# Editing a minibinder against a DUF484 family protein

The target is a DUF484 family protein from Craterilacuibacter: MQSEEVLDFLLNNPEFIRQKTEEFGWLHPKDQVIIPFAEQRIRQLQSQNTEIKRQLAQLQQQAQENEVLLDRMHQLTLSLLPRHSTNACVQAALDCFEQQFGLNRVLIRLWGSSQLAPNLRASTVLQQQAHKLHAPSCGHYASEELVACFLPEPVLQSFAKLSLRSPDGEAFGLLVIASEDTDRFSPELDTHYLAQIGTILSHALWHSMSTCQ

The starting binder has 65 residues: SMTPEERRKYLEEVDLQNDYDIEDLEEYIEELEAAGKLTPEKREDIEKPIRPYKRARRKNRKKLQ

Here is the predicted structure of the unmutated complex.
């Protein structure tokens, strides 16, 4: 029995297919027509496929954004490695923030070393604020003391604040990043990468302060 | 990438910081009120930012469940 003969028979006898479908119980007799079922299932699968492709594209976009952030943190680490003084480390970090992260409103203040340049030293008020930072803090509020440390600007709308901590967990510095964009450092921001940046800076700056005396 | 244990510890630290930030802002309002320095405009300027911090706290606590 040739497949072409079978196909030819089926094309010329459409009622045969319908009749045999009913005889074999492929369709409940009271409910449905075969072709609408298949069309509904195809549309359902196509809809599911479209949604899965959309979700995949979103995950791929997030992965690309994460790769960019990881590369920027790697560049930060590389910029700090050759520095031999705390002041040079701070300048390298500020340059990296501007050149690699696009962040030009960055404040670093330190304490606990007599070799610090005066403009890098934290007031007692800033030291107390840093001690209270147990994780990165993003939000729309900054104290008058913190705002005063930035050059007069028309609008600073969001702030990321981090303490810099020694291996023993003691705060020895404060990192603040400010933005004119309200959404840049909103309280809802995932701060995981900011915490990693804080860890990188803490290690580099603590090492420089411990060895460059 | 973080392990589930490291992620949970991170989220717990964020929760504590969210609580601390909200408490600081509320205490600042109380200080201004006690000193007679709290105008309606100043209260709005401080209370307005507190709401996003509280929303962030709720969102982070859902991740801890």
């Amino acid at each position: 029995m040739q497949s072409e003969e079978v196909l030819d028979f089926l094309l010329n006898n459409p009622e045969f297919i319908r009749q045999k479908t009913e005889e074999f119980g492929w369709l409940h007799p009271k409910d449905q027509v075969i072709i609408p079922f298949a069309e509904q299932r195809i549309r359902q699968l196509q809809s599911q496929n479209t949604e899965i492709k959309r979700q995949l594209a979103q995950l791929q976009q997030q992965a690309q954004e994460n790769e960019v952030l990881l590369d920027r943190m790697h560049q930060l680490t590389l910029s700090l490695l050759p520095r031999h003084s705390t002041n040079a480390c701070v300048q390298a970090a500020l340059d990296c923030f501007e050149q690699q992260f696009g962040l030009n409103r960055v404040l670093i203040r330190l304490w606990g070393s007599s070799q610090l340049a005066p403009n890098l030293r934290a007031s007692t008020v800033l030291q107390q604020q840093a001690h209270k930072l147990h994780a990165p803090s993003c939000g729309h509020y900054a104290s008058e003391e913190l705002v005063a440390c930035f050059l007069p600007e028309p609008v600073l709308q969001s702030f990321a604040k981090l303490s810099l901590r020694s291996p023993d967990g003691e705060a020895f510095g404060l990192l603040v990043i400010a933005s004119e964009d309200t959404d840049r450092f909103s309280p809802e921001l995932d701060t995981h990468y900011l915490a990693q940046i804080g860890t990188i800076l803490s290690h580099a700056l603590w090492h420089s302060m411990s060895t460059c005396q | 990438s973080m392990t589930p244990e490291e992620r949970r510890k991170y989220l717990e630290e964020v929760d504590l910081q969210n609580d601390y930030d909200i408490e600081d802002l509320e205490e600042y309002i109380e200080e201004l009120e006690a000193a007679g320095k709290l105008t309606p405009e100043k209260r709005e300027d401080i209370e307005k930012p507190i709401r996003p911090y509280k929303r962030a706290r709720r969102k982070n606590r859902k991740k801890l469940q």

The site centers on target residues K132 to E144, which include a short strand, and P187 to H192, mostly loop. The binder meets it with two helices, the first running alongside target K132 to Y141 and the second covering target P187 and E188. All structures and binding outcomes here come from computation, and none from measurement. Residues belong to the binder unless marked as the target's.

## Trial 1

What happens with L25M/Y53W/A56Y? The variant ranks far worse than the start, and no reliable complex emerges. L25, on helix 1, originally rests against target Y141, while Y53 and A56 on helix 2 share target P187. The larger rings may crowd that proline, though no single edit can be blamed.

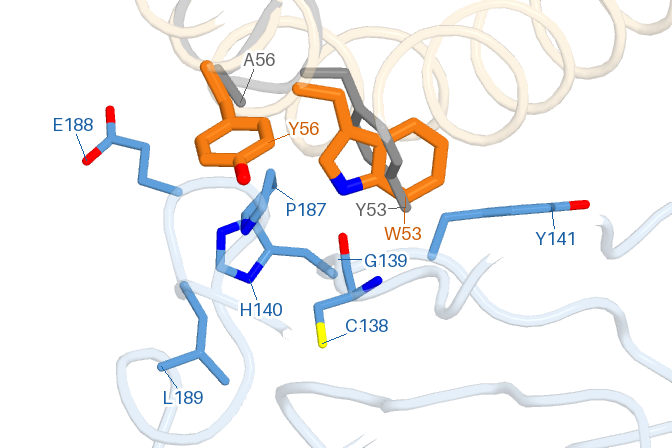
Y53W/A56Y on the earlier pose near target G139, P187 and E188, with old side chains gray, new ones orange and target residues blue. Only one of the repeated predictions is pictured each time, with dashes for its possible hydrogen bonds; the text counts only contacts that most of the models share.

## Trial 2

How does Y20F/Y53F/R55T fare? It is predicted to be strongly deleterious, and the binder's placement becomes uncertain. Y20, on helix 1, only grazes target K132 at the start. Both tyrosines lose a hydroxyl, and threonine cannot reproduce the helix 2 salt bridge from R55 to target E188. These losses cannot be separated here.

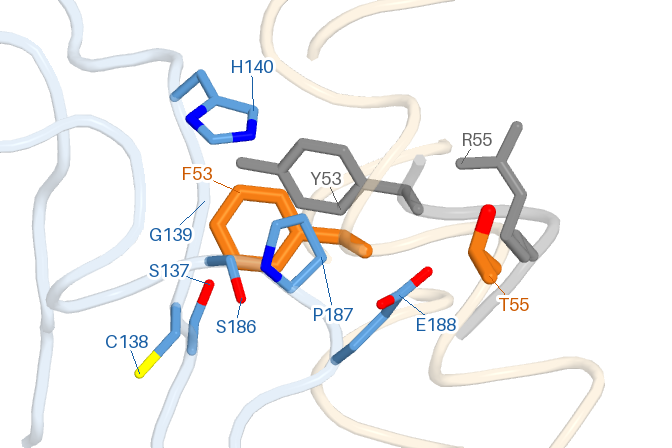
Y53F/R55T on the earlier pose, near target G139, P187 and E188.

## Trial 3

What about K42M/R55Y/A56G, all on helix 2? The set is computed to be highly unfavorable, with no dependable pose. It removes positive charges near target E144 and E188. Glycine also gives up the methyl group that A56 lays against target P187, and may loosen the helix.

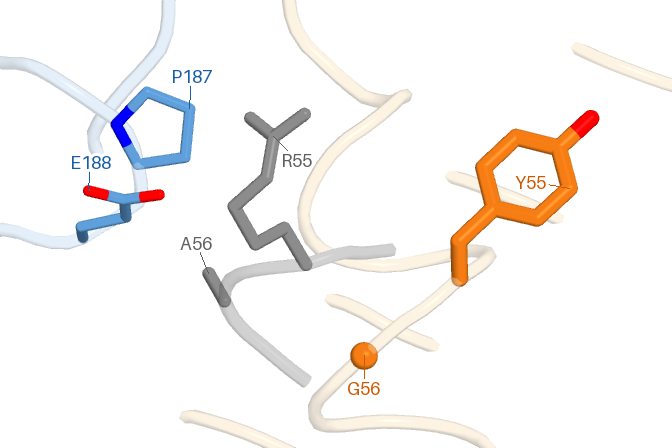
R55Y/A56G on the earlier pose, beside target P187 and E188.

## Trial 4

Where does V14T/A35S/A56N land? It ranks far worse, without a credible binding arrangement. On helix 1, V14 brushes target T191 and A35 has no lasting partner. All three replacements add polarity, and asparagine may be a poor match for the nonpolar ring of target P187.

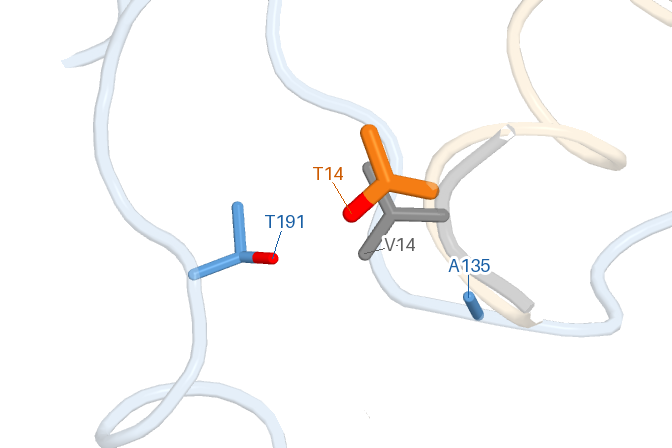
V14T on the earlier pose, near target A135 and T191.

## Trial 5

What does D21M/Y28M/P52T do? The combination is predicted to be severely deleterious, leaving the complex unresolved. On helix 1, methionines replace D21, which hydrogen-bonds to target S137, and Y28, which leans on target Y141. On helix 2, threonine replaces a proline lying against target H140 and P187. Any of these changes could matter.

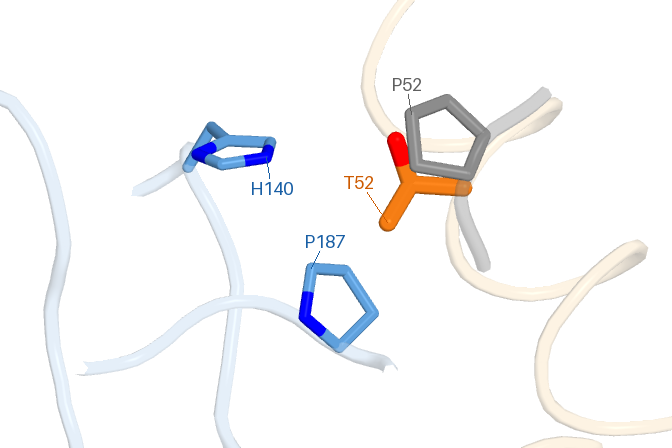
P52T on the earlier pose, beside target H140 and P187.

## Trial 6

What follows from L25V alone? This edit ranks far worse, and the binder cannot be placed reliably. Valine is shorter than leucine and less suited to a helix, so it may fail to reach target Y141 or may unsettle helix 1. Being hydrophobic is evidently not enough here.

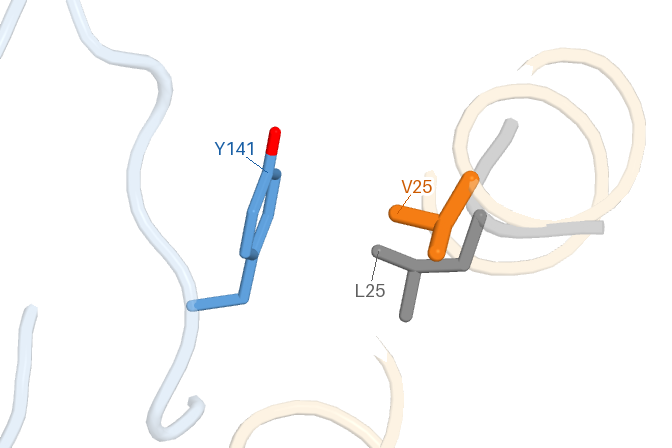
L25V on the earlier pose, beside target Y141.

## Trial 7

And E13Y/L25Y/Y53L? The result is computed to be strongly unfavorable, with no trustworthy pose. E13, on helix 1, only skims target A135. The other edits put a ring where leucine meets target Y141, and remove the ring covering target G139 and P187. Both positions may need a particular shape, although this trial isolates neither.

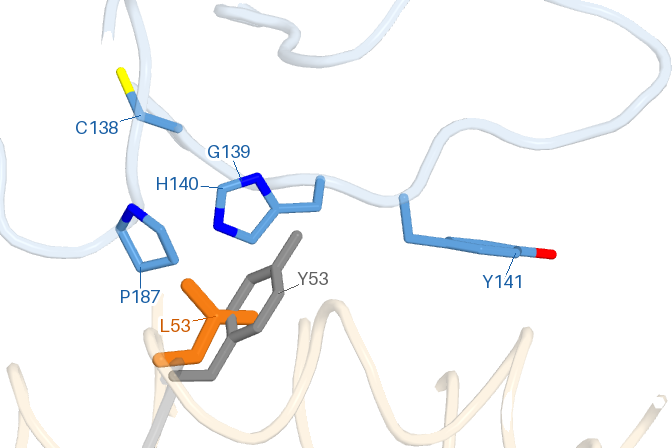
Y53L on the earlier pose, near target G139, Y141 and P187.

## Trial 8

How does Y10L/D24Q/Y53K compare? It ranks far worse and yields no convincing complex, so the start remains the best design so far. Leucine cannot supply the hydrogen bonds from Y10, on helix 1, to target D190 and T191. Further along that helix, glutamine lacks the charge for D24's salt bridge to target K132, while Y53K trades a ring for a flexible, charged chain.

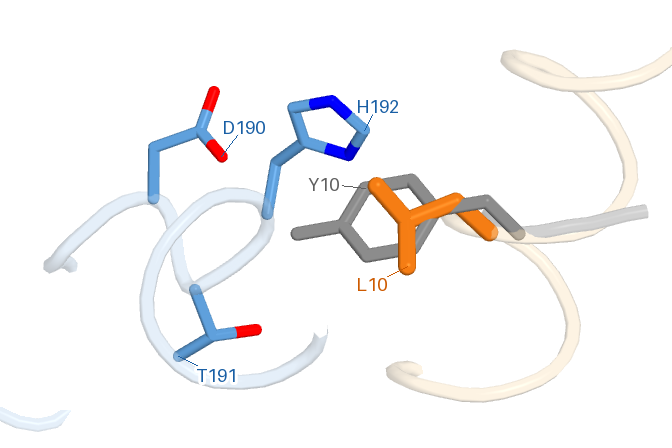
Y10L on the earlier pose, near target D190, T191 and H192.

## Trial 9

What does V14I bring? It is predicted to be highly deleterious, and no clear pose survives. Isoleucine adds just one carbon to a helix 1 residue that scarcely meets target T191. Space may be tight, but the contacts do not explain so large an effect.

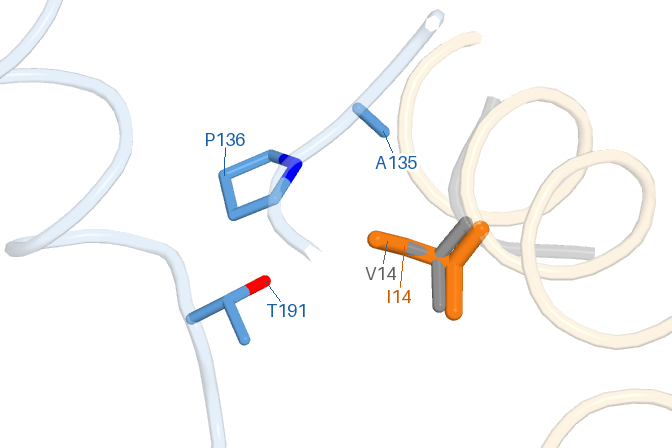
V14I near target A135, P136 and T191.

## Trial 10

What comes of E13K/N18Y/P49A? The variant ranks better and becomes the best design so far. On helix 1, N18 has no steady partner, whereas Y18 hydrogen-bonds to the backbone of target P187, and K13 stays peripheral, near target H134 and A135. On helix 2, A49 drops the proline's faint touch on target H140, and Y53 gains packing against target C138. Tyrosine's longer reach is a plausible cause, but the edits share the credit.

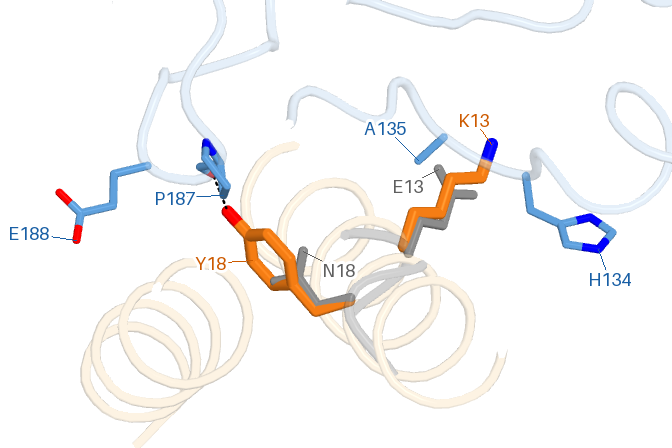
E13K/N18Y near target H134, A135 and P187.

## Trial 11

Building on that design, what does L16K/E30K/P52L do? It is computed to be favorable, and all three edits carry forward. Positions 16 and 30 on helix 1 have no steady target contact before or after. L52 only brushes target H140 and P187, where proline packed against the latter, but K42 gains a salt bridge to target E144. Removing a proline may let helix 2 settle differently, though P52L is not tested alone.

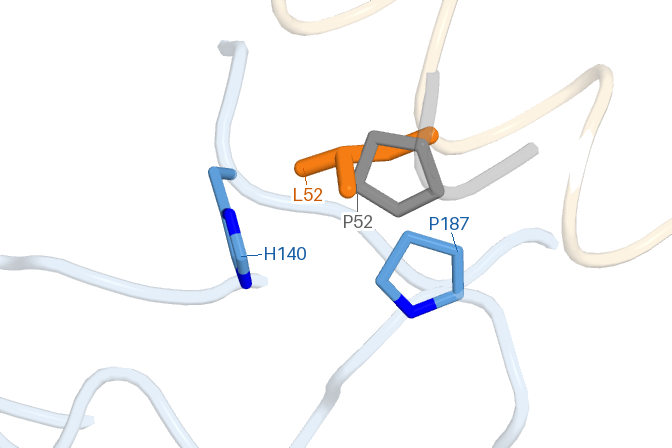
P52L beside target H140 and P187.

## Trial 12

How does M2F/R7L/Y10Q turn out? It ranks worse than the best design so far and is dropped. In the N-terminal loop, F2 rests on target H192 just as methionine does, while L7 on helix 1 loses a marginal contact with target D190. Q10 merely skims target P136 and A195, giving up tyrosine's hydrogen bonds along target D190 to H192 and its packing on H192. That loss is the likeliest explanation.

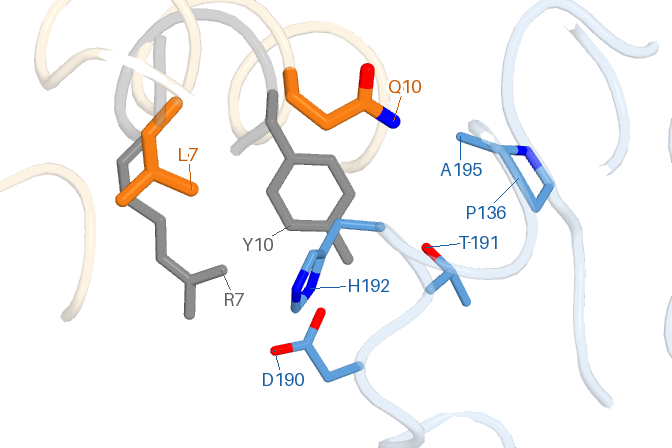
R7L/Y10Q near target P136, D190, T191 and H192.

## Trial 13

What is the effect of R55M? It is predicted to be neutral and is not kept. The salt bridge to target E188 disappears, and methionine finds no replacement contact. The charge pair thus seems dispensable in this design, perhaps because water competes for both partners. That cautions against blaming the lost bridge for trials 2 and 3.

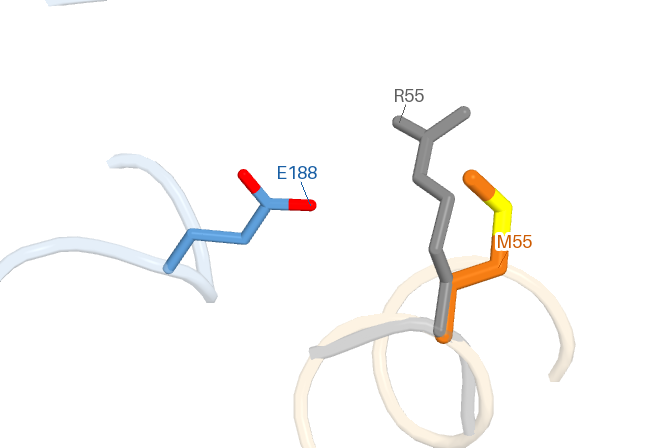
R55M beside target E188.

## Trial 14

Where does D21H leave the design? It ranks far worse, with no well-defined complex. Aspartate here hydrogen-bonds to S137 on the target's strand. Histidine can also form hydrogen bonds, but it is bulkier and lacks the negative charge. Together with D21M in trial 5, this suggests a need for a compact acceptor.

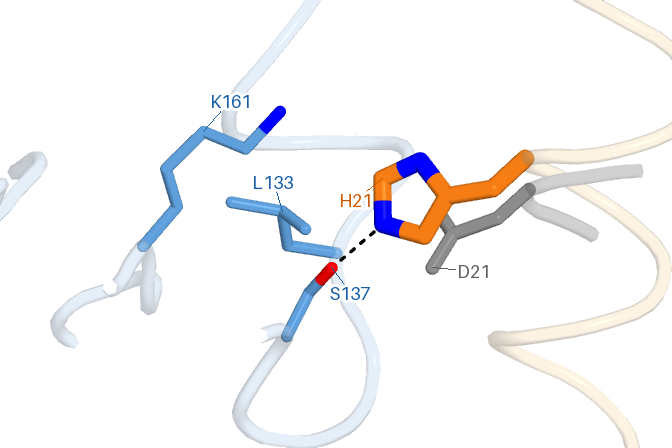
D21H near target L133, S137 and K161.

## Trial 15

What about Y28H? This edit is predicted to be beneficial and joins the best design so far. Tyrosine only packs against target Y141, whereas histidine keeps that packing and adds a hydrogen bond to it. I46, on helix 2, now contacts the same target ring. The smaller polar ring probably offers a well-placed nitrogen while leaving room for its neighbor.

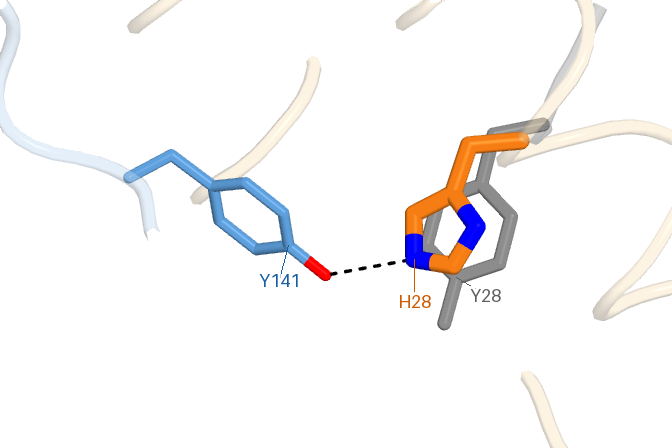
Y28H beside target Y141.

## Trial 16

How does K13L/Q17Y/Y20F, all on helix 1, perform? It is computed to be very unfavorable, and the binding arrangement becomes doubtful. In the best design so far, K13 is peripheral, Y20 lies against target H134, and Q17 hydrogen-bonds to the backbone of target K132, H134 and A135. An amide can both donate and accept bonds along such a backbone, and a bulky tyrosine is unlikely to match that geometry. Q17Y is therefore the main suspect, though not isolated.

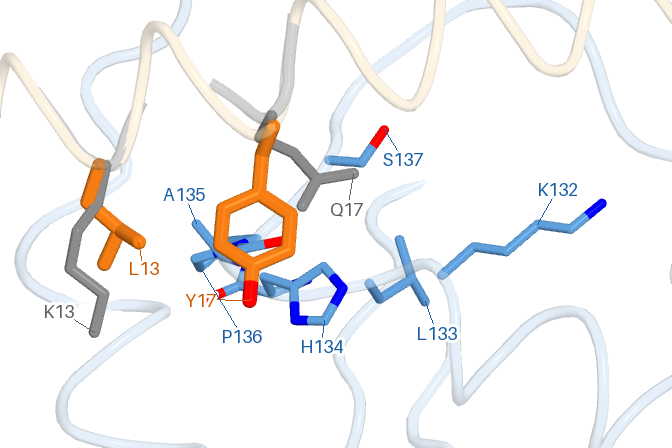
K13L/Q17Y on the earlier pose, along target K132 to S137.

## Trial 17

What happens with D19T? It ranks about the same and is not adopted. Neither side chain at this helix 1 position makes steady contact with the target, which may be why removing the charge matters little.

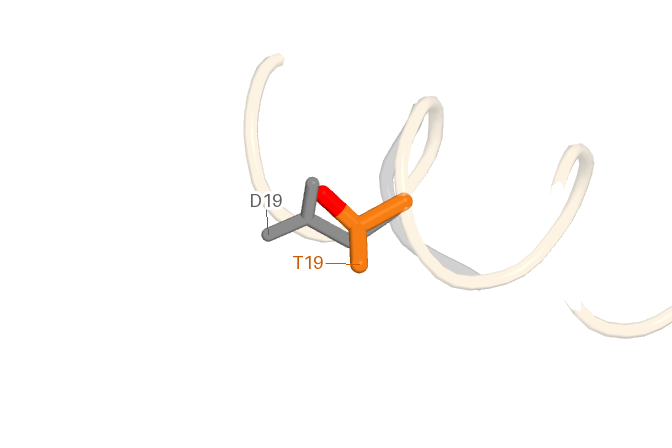
D19T, with no target residue close enough to be drawn.

## Trial 18

What does Y20E do? It is predicted to be deleterious and is discarded. Tyrosine's packing on target H134 gives way to glancing contacts with target K132 and H134, with no salt bridge. K16, Q17 and Y10 pick up packing on target H134, S137 and A195, respectively. However, Y10 loses its packing on target T191 and H192, and Q17 its bond to the backbone of target K132. The ring at position 20 may help seat helix 1.

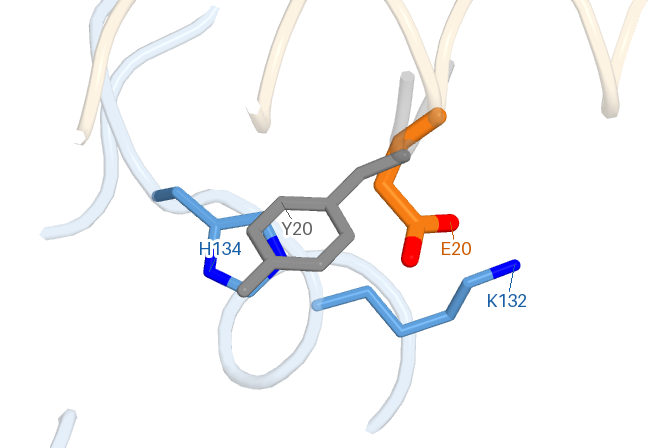
Y20E near target K132 and H134.

## What the target wants

The overall best design comes from trial 15 and carries E13K/L16K/N18Y/Y28H/E30K/P49A/P52L: SMTPEERRKYLEKVDKQYDYDIEDLEEHIKELEAAGKLTPEKREDIEKAIRLYKRARRKNRKKLQ

It ranks far better than the start, and its interface is predicted with confidence.

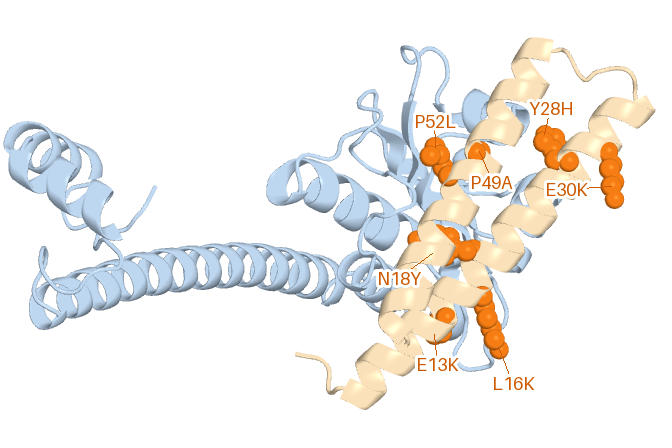
The final complex, with the target pale blue, the binder pale orange and side chains that differ from the start as orange spheres.

On helix 1, the predictions favor precisely placed hydrogen bonds: Y10 to target D190 through H192, Q17 to the backbone around target H134, Y18 to the backbone of target P187, and a compact D21 to target S137. They also favor a ring at position 20 against target H134, and leucine at 25 with histidine at 28 around target Y141. Single edits support the choices at 20, 21, 25 and 28, while the others rest on combined edits.

On helix 2, the favored design keeps I46 against target Y141 and a small A56 against target P187. Y53 covers target C138 and P187 and hydrogen-bonds to target S137 and C138. Salt bridges join D24 to target K132, K42 to target E144, and R55 and K59 to target E188, although the one from R55 appears optional.

The predictions argue against isoleucine at 14, glutamate at 20, histidine at 21 and valine at 25. Every variant replacing Y10, Q17, Y53 or A56 also ranks worse, though always alongside other edits. Even a seemingly conservative swap is risky here, so side-chain shape deserves as much attention as chemical class.